Substitutions in a minibinder against a Streptomyces DUF4333 domain-containing protein

Target, a DUF4333 domain-containing protein from Streptomyces sp. TRM68367: MAAVAGVITYVLAGKDLQHTTLDRLGLKVKVDGHPAVDRTILEARIEGWYNPLPWIGRKIHDVSCPAHLKAVVGTEEMCTARTDDGRVSIPVRVVRIEGDPTKVKVFWKFER

Starting minibinder, 85 residues: QSEYEEALEILAQFDPELAELGEIVLREASPEEIEEFIETVRYAKDNPDFRGLLRKVLKEGGKKDVKEAIRTLKEYYEIFLADLQ

Backbone model:
């Protein structure tokens, strides 16, 4: 029982690391000529995985990211969300990029 | 009938307003569009990030043009599916 709960916690806590594949459809979004992760995807992924279990993260809503996330390693932006206690900041950054120019996989992370 | 009835039930569990938009989809969308929509709703049931995206797309766009909202939702869905590979 305890080992299974620990595995589930580990897997779900690891959802702060996300990946988004930018192929022909995803390559429509550009920042400074670079492919980018759509702002709506950032907001949806953060809102969905910030609090997957009561002891991981905290309840948030109304996640708002100011810009698309440019697919360049080290790109950062500050998203915000609302909690019961007010607004919180959620740092987001590009960690790694893989693939070729026609199919770019962006690994990005948000901080809880 | 059972497929889209199930999808409407799933939408209602997310938000009653989404079930109303789903009924509009069934009236105005082509059979192919309806099938694609049902698939996105089923995916949203088990994927909380896509669930939030579905809600946002439908609530913000669905009142103005449901077919455009479905098309937009499908484009995001294909990006999410690409991430499974």
């Amino acid at each position: 029982m305890a080992a299974v709960a620990g595995v589930i916690t580990y897997v779900l806590a690891g959802k702060d690391l996300q990946h988004t594949t930018l192929d022909r459809l995803g390559l429509k979004v550009k920042v400074d000529g670079h492919p980018a992760v759509d702002r709506t995807i950032l907001e949806a992924r953060i809102e969905g995985w910030y609090n997957p279990l009561p002891w991981i993260g905290r309840k948030i809503h109304d996640v708002s990211c100011p810009a698309h996330l440019k697919a360049v390693v080290g790109t950062e932006e500050m998203c915000t969300a609302r909690t019961d206690d007010g607004r919180v900041s959620i740092p987001v950054r590009v960690v790694r990029i893989e693939g070729d120019p026609t199919k770019v996989k962006v690994f990005w992370k948000f901080e809880r | 009938q059972s497929e889209y009835e199930e999808a409407l039930e799933i939408l209602a569990q997310f938000d009653p307003e989404l079930a109303e938009l789903g009924e509009i989809v069934l009236r105005e969308a082509s059979p192919e569009e309806i099938e694609e929509f049902i698939e996105t709703v089923r995916y949203a049931k088990d994927n909380p990030d896509f669930r939030g995206l579905l809600r946002k797309v439908l609530k913000e766009g669905g009142k103005k043009d449901v077919k455009e909202a479905i098309r937009t939702l499908k484009e995001y869905y294909e990006i999410f599916l690409a991430d499974l590979q």

The site centred on a helical stretch of the target from Thr40 to Trp49 and a strand from His19 to Thr21. All structures and outcomes were computed rather than measured, with changes in binding inferred from each predicted interface.

In binder helix 4, Pro48 and Asp49 met the target around Trp49, Leu53 lay against target Thr40 and Ala44, and Arg55 and Lys56 paired with target Glu47 and Glu43. In binder helix 5, Tyr76 and Ile79 covered target Ile41, Phe80 leaned on target Arg45, and Asp83 reached the strand. Each mutant was made from the best binder so far, called the parent.

Leucine 53 to threonine with phenylalanine 80 to methionine looked like a large downgrade in silico. In the parent, Leu53 contacted target Thr40 and Ala44, and Phe80 contacted target Arg45. The mutant could not be placed reliably on the target. A shorter, more polar side chain at 53 and the missing ring at 80 may each have reduced packing.

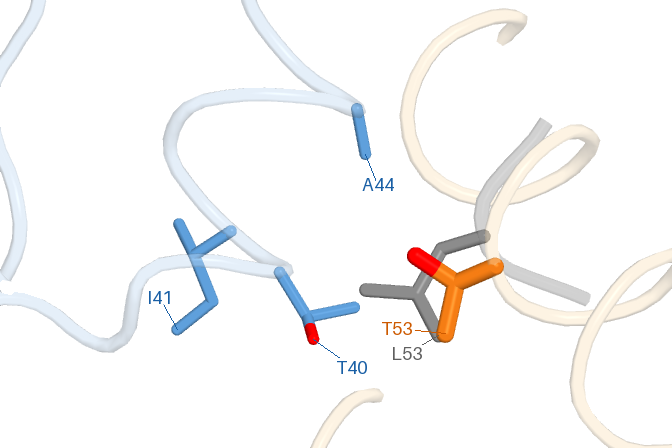
Leucine 53 to threonine is overlaid on the parent's pose, with the old side chain gray, the new one orange, and target Thr40, Ile41 and Ala44 blue. Here and below, any dashes link polar atoms that lie close in one sampled model; a bond that most other predictions lack is treated as absent in the text.

The mutant with aspartate 49 to asparagine and glutamate 75 to serine was modelled as a severely compromised binder, with no dependable binding geometry. Asp49 had formed a salt bridge with target Arg45 and a hydrogen bond with target Trp49, while Glu75 only grazed target Leu25. Asparagine keeps aspartate's size but not its charge, so the salt bridge was a plausible, though unisolated, cause.

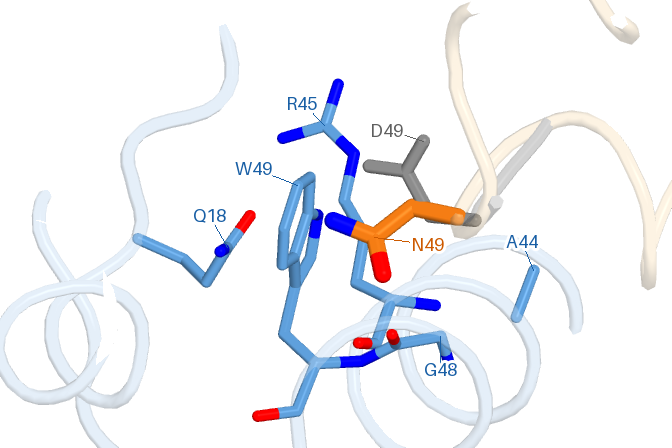
Aspartate 49 to asparagine is overlaid on the parent's pose near target Arg45 and Trp49.

Relative to the parent, tyrosine 43 to phenylalanine with asparagine 47 to histidine strengthened the predicted association. Neither position, in binder helix 3 and the following loop respectively, touched the target consistently before or after, so contacts did not explain the gain. Both substitutions were carried forward.

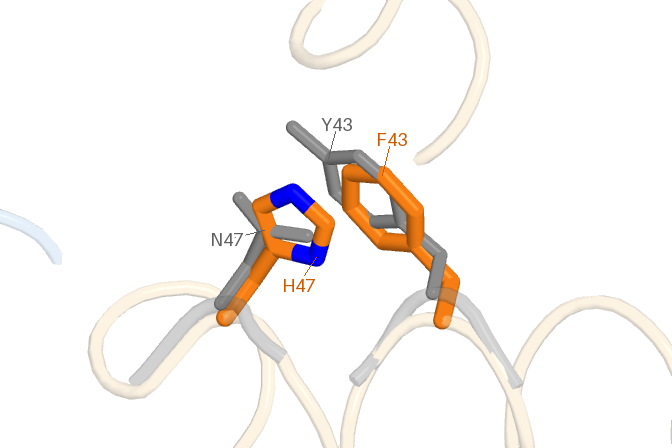
Tyrosine 43 to phenylalanine and asparagine 47 to histidine are shown, with no target residue near enough to draw.

For glutamate 60 to arginine with tyrosine 76 to histidine, the computed verdict was a greatly impaired binder. Glu60 had no regular partner, but Tyr76 had hydrogen-bonded to target Asp38 and rested against target Thr40 and Ile41. The mutant's placement was uncertain; the smaller histidine may have been unable to fill both roles.

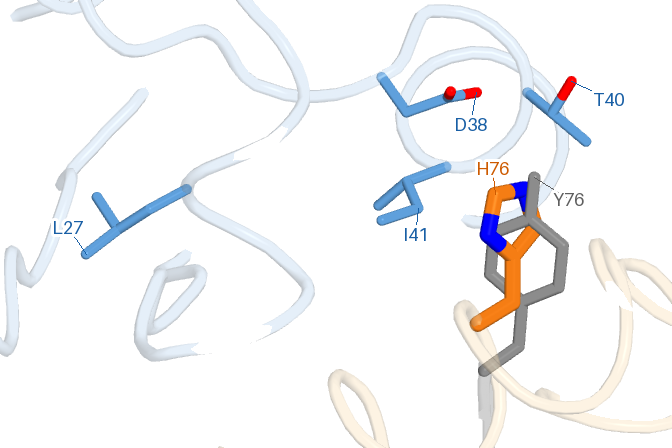
Tyrosine 76 to histidine is shown with target Asp38, Thr40 and Ile41.

With leucine 53 to asparagine and glutamate 60 to arginine, predicted binding became far worse, and no reliable complex emerged. An amide in place of the leucine facing target Thr40 and Ala44 would probably be costly to bury. Arg60, shared with the previous mutant, could also have contributed.

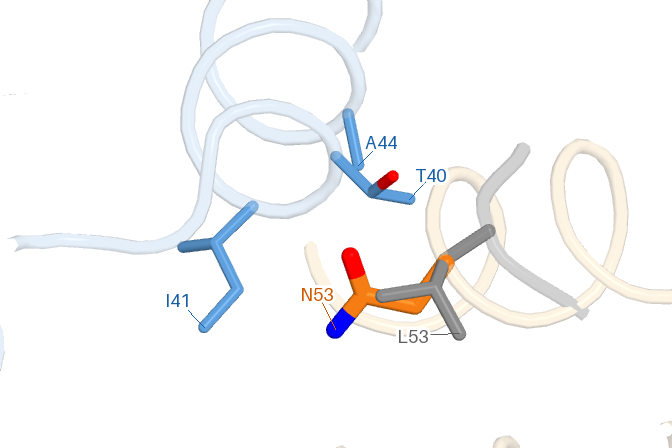
Leucine 53 to asparagine is shown with target Thr40, Ile41 and Ala44.

The expected consequence of glutamate 75 to phenylalanine with aspartate 83 to histidine was much weaker binding. Glu75 made no lasting contact in this parent, whereas Asp83 hydrogen-bonded to target His19 and Thr21 and formed a salt bridge with target Arg45. The mutant found no dependable position, possibly because histidine could not replace the carboxylate in that network.

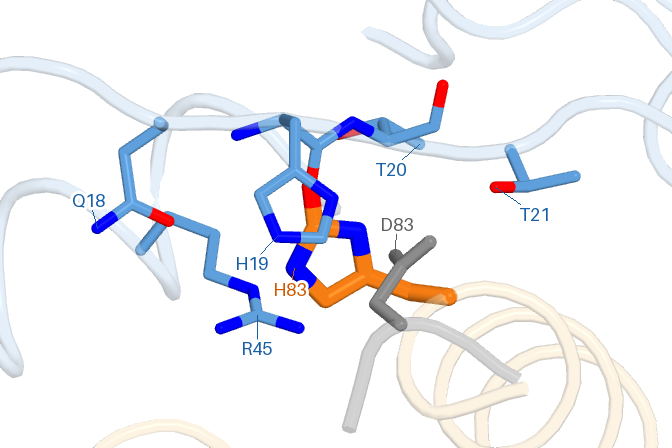
Aspartate 83 to histidine is shown with target His19, Thr20, Thr21 and Arg45.

Checked computationally, tyrosine 76 to phenylalanine with aspartate 83 to glutamate looked like a major downgrade, and its pose was unresolved. Phenylalanine lacks the hydroxyl for bonding to target Asp38, and glutamate extends the carboxylate that met target Thr21 and Arg45 by one carbon. Both changes were conservative, suggesting that at least one site required precise polar geometry.

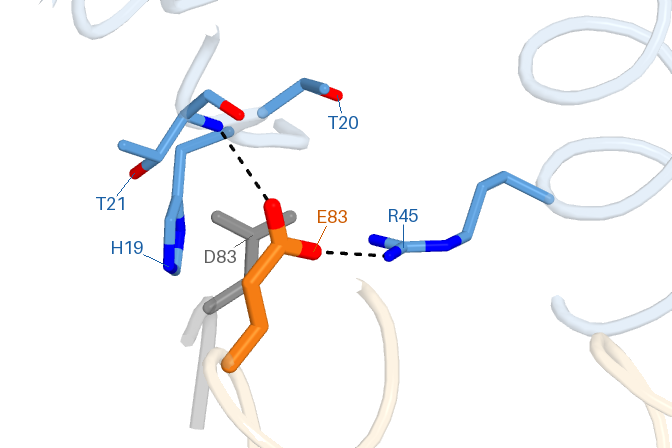
Aspartate 83 to glutamate is shown with target His19, Thr20, Thr21 and Arg45.

The mutant with alanine 12 to glutamate and tyrosine 76 to glutamine behaved in prediction as a badly compromised binder that could not be confidently positioned. Ala12, in helix 1, lay outside the interface. Glutamine can form hydrogen bonds but offers no ring to cover target Thr40 and Ile41, which may account for the loss.

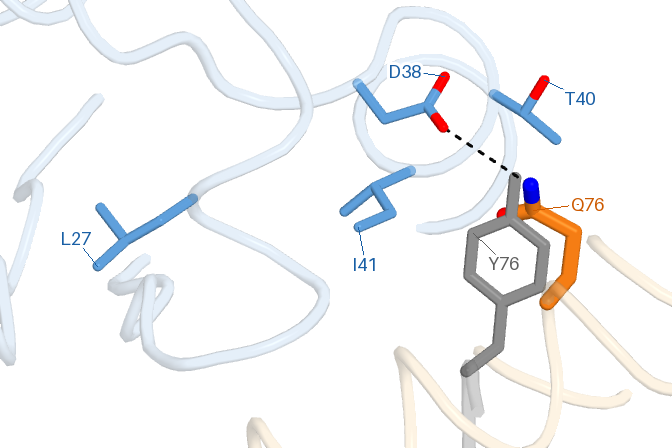
Tyrosine 76 to glutamine is shown with target Asp38, Thr40 and Ile41.

Compared with the parent, glycine 52 to alanine with lysine 67 to arginine greatly strengthened the modelled association. Gly52 had made no consistent contact, but Ala52 fitted against target Ala44 and Glu47. Position 67 stayed off the interface. Binder Pro48, Lys56 and Phe80 also gained packing against target Gly48, Glu43 and Ile41, respectively. The added methyl plausibly filled a gap and steadied helix 4, although it was not tested alone. Both substitutions entered the parent.

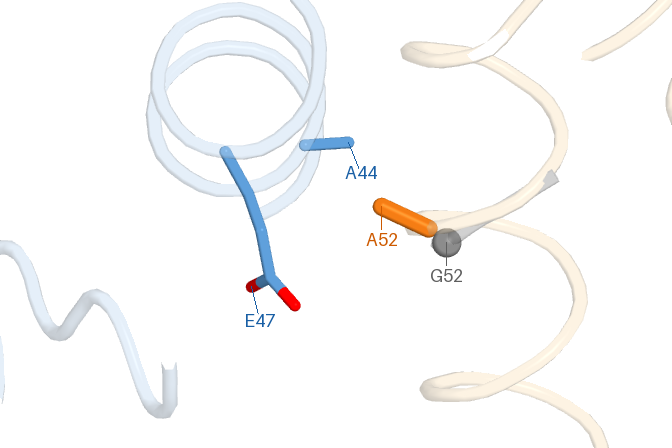
Glycine 52 to alanine is shown with target Ala44 and Glu47.

For binder threonine 40 to isoleucine with leucine 53 to asparagine, the predicted verdict was severe impairment. Binder position 40 did not engage the target in either form. Leu53 had spanned target Thr40, Ile41 and Ala44, whereas asparagine retained only Ala44, consistent with this patch preferring a nonpolar partner.

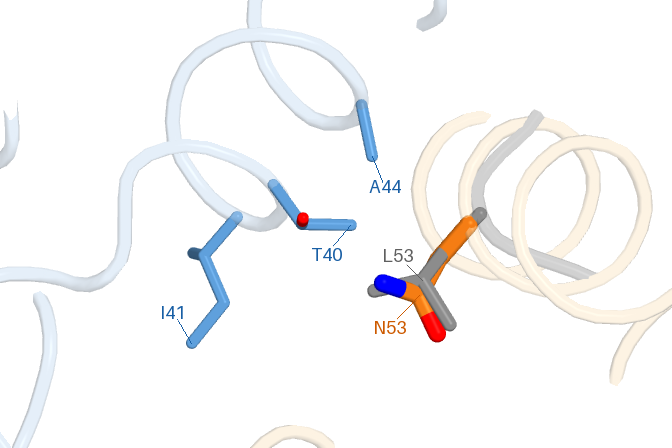
Leucine 53 to asparagine appears beside target Thr40, Ile41 and Ala44.

When it came to leucine 53 to asparagine with tyrosine 76 to histidine, computed binding got worse. Asn53 again kept only target Ala44. His76 still touched target Asp38 and Ile41 but lost the hydrogen bond and the contact with target Thr40. Binder Pro48 left target Gly48 and Trp49, while binder Glu60 gained a salt bridge to target Arg39 but approached the like-charged target Glu43. These mixed changes did not clearly explain why the loss was smaller than in other Asn53 mutants.

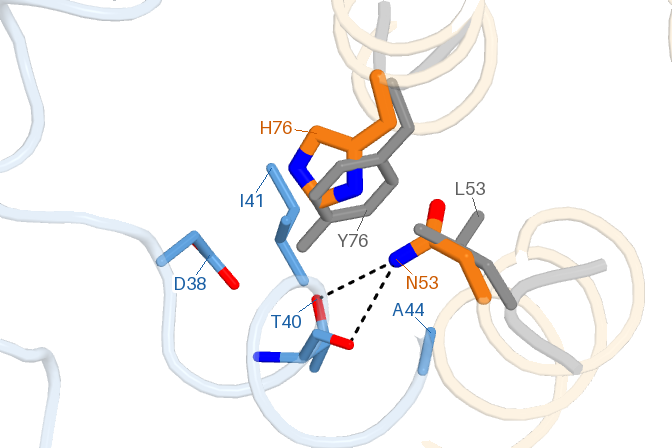
Tyrosine 76 to histidine and leucine 53 to asparagine are shown with target Asp38, Thr40, Ile41 and Ala44.

The modelled consequence of glutamate 32 to lysine with leucine 53 to asparagine was sharply weakened binding. Position 32 had no stable target contact before or after. Asn53 merely brushed target Thr40 and Ile41, again pointing to lost leucine packing as the likely cause.

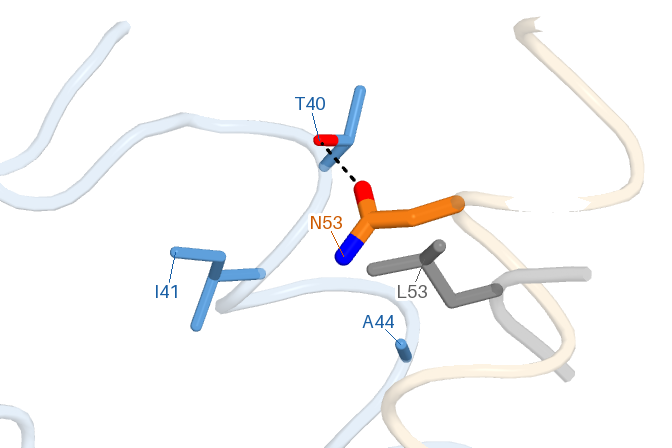
Leucine 53 to asparagine is drawn with target Thr40, Ile41 and Ala44.

In silico, alanine 52 to tyrosine with leucine 53 to tryptophan looked like a steep downgrade. Tyr52 contacted target Glu47 and Gly48 instead of Ala44 and Glu47. Trp53 gained a hydrogen bond to target Thr40 but lost Ile41, and the salt bridge from binder Arg55 to target Glu47 disappeared. The two large rings probably crowded the closely apposed helices.

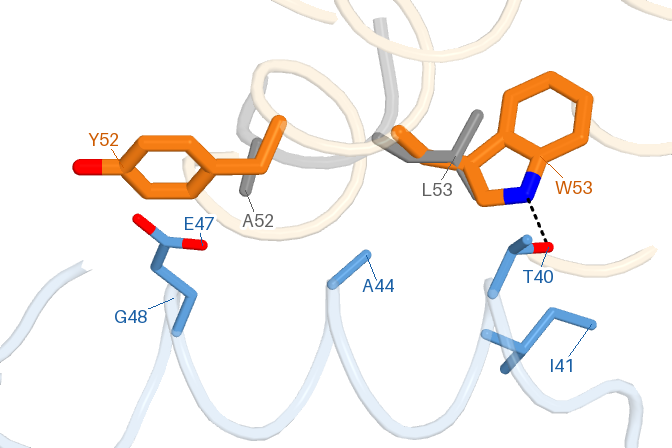
Leucine 53 to tryptophan and alanine 52 to tyrosine are shown with target Thr40, Ile41, Ala44, Glu47 and Gly48.

The mutant with aspartate 49 to tyrosine and arginine 55 to glutamate was predicted to be a heavily compromised binder, with no trustworthy pose. The original residues had formed salt bridges with target Arg45 and Glu47, respectively. Tyrosine removed one charge and glutamate reversed the other, so either could have been responsible.

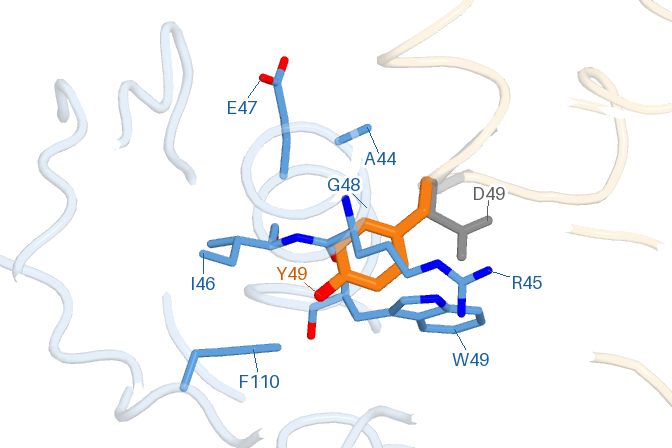
Aspartate 49 to tyrosine is overlaid on the parent's pose near target Arg45, Gly48 and Trp49.

Relative to the parent, aspartate 49 to tryptophan with alanine 82 to glutamine greatly weakened the predicted association and left its geometry uncertain. Asp49 had paired with target Arg45, and Ala82 had sat against target Thr21. Added bulk may have mattered, but every replacement of Asp49, always tested with a second substitution, had removed its charge and fared poorly.

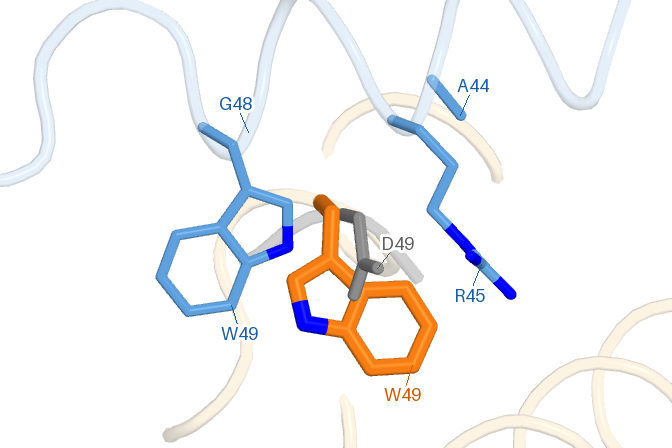
Aspartate 49 to tryptophan is shown with target Ala44, Arg45, Gly48 and Trp49.

For glutamine 1 to serine with leucine 53 to phenylalanine, the computed verdict was an impaired binder. Position 1 remained outside the interface. Phe53 kept target Thr40 and Ala44 but lost Ile41, and binder Tyr76 lost target Thr40, although binder Asp83 gained contacts. Hydrophobicity alone thus appeared insufficient at 53 without leucine's shape.

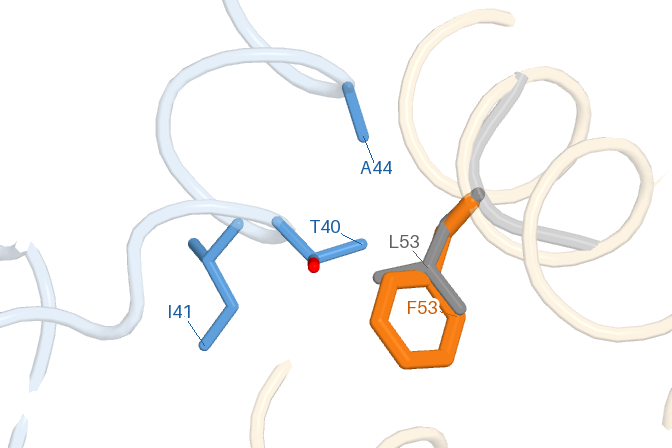
Leucine 53 to phenylalanine is shown with target Thr40, Ile41 and Ala44.

With leucine 53 to alanine and tyrosine 76 to arginine, predicted binding became much worse. Ala53 only skimmed target Ala44. Arg76 formed a salt bridge with target Asp38 but gave up tyrosine's packing against target Asp38, Thr40 and Ile41, and the binder shifted. The new charge pair apparently could not offset the packing lost at both positions.

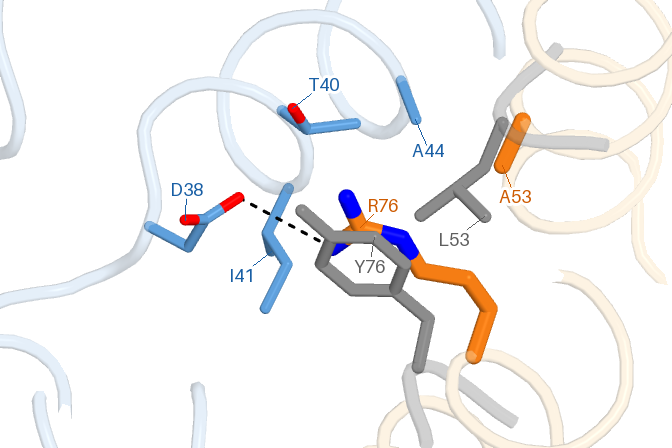
Tyrosine 76 to arginine and leucine 53 to alanine are shown with target Asp38, Thr40, Ile41 and Ala44.

The best design overall carried tyrosine 43 to phenylalanine, asparagine 47 to histidine, glycine 52 to alanine and lysine 67 to arginine. It was predicted to bind far better than the start, through a confidently modelled interface.

Final sequence: QSEYEEALEILAQFDPELAELGEIVLREASPEEIEEFIETVRFAKDHPDFRALLRKVLKEGGKKDVREAIRTLKEYYEIFLADLQ

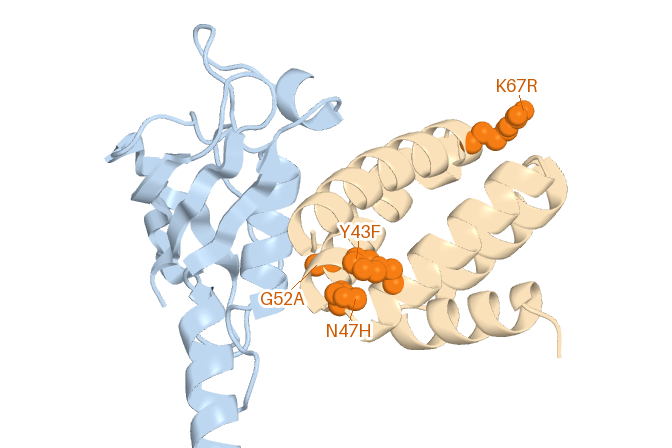
The final complex is shown with the target pale blue, the binder pale orange, and side chains differing from the start as orange spheres.

The predictions favored close nonpolar packing over target Thr40, Ile41 and Ala44, supplied by a small alanine at binder position 52, leucine at 53 and tyrosine at 76, which also hydrogen-bonded to target Asp38. Binder Ile79 and Phe80 extended this surface. Around it, they favored aspartates at binder positions 49 and 83, both pairing with target Arg45 while hydrogen-bonding to target Trp49 and Thr21, respectively. The best design also kept positive Arg55 and Lys56 opposite target Glu47 and Glu43. Although paired substitutions left individual effects uncertain, the predictions argued against polar, small or aromatic residues at binder position 53, added bulk across 52 and 53, replacing Tyr76, and altering the charge or reach of the two aspartates.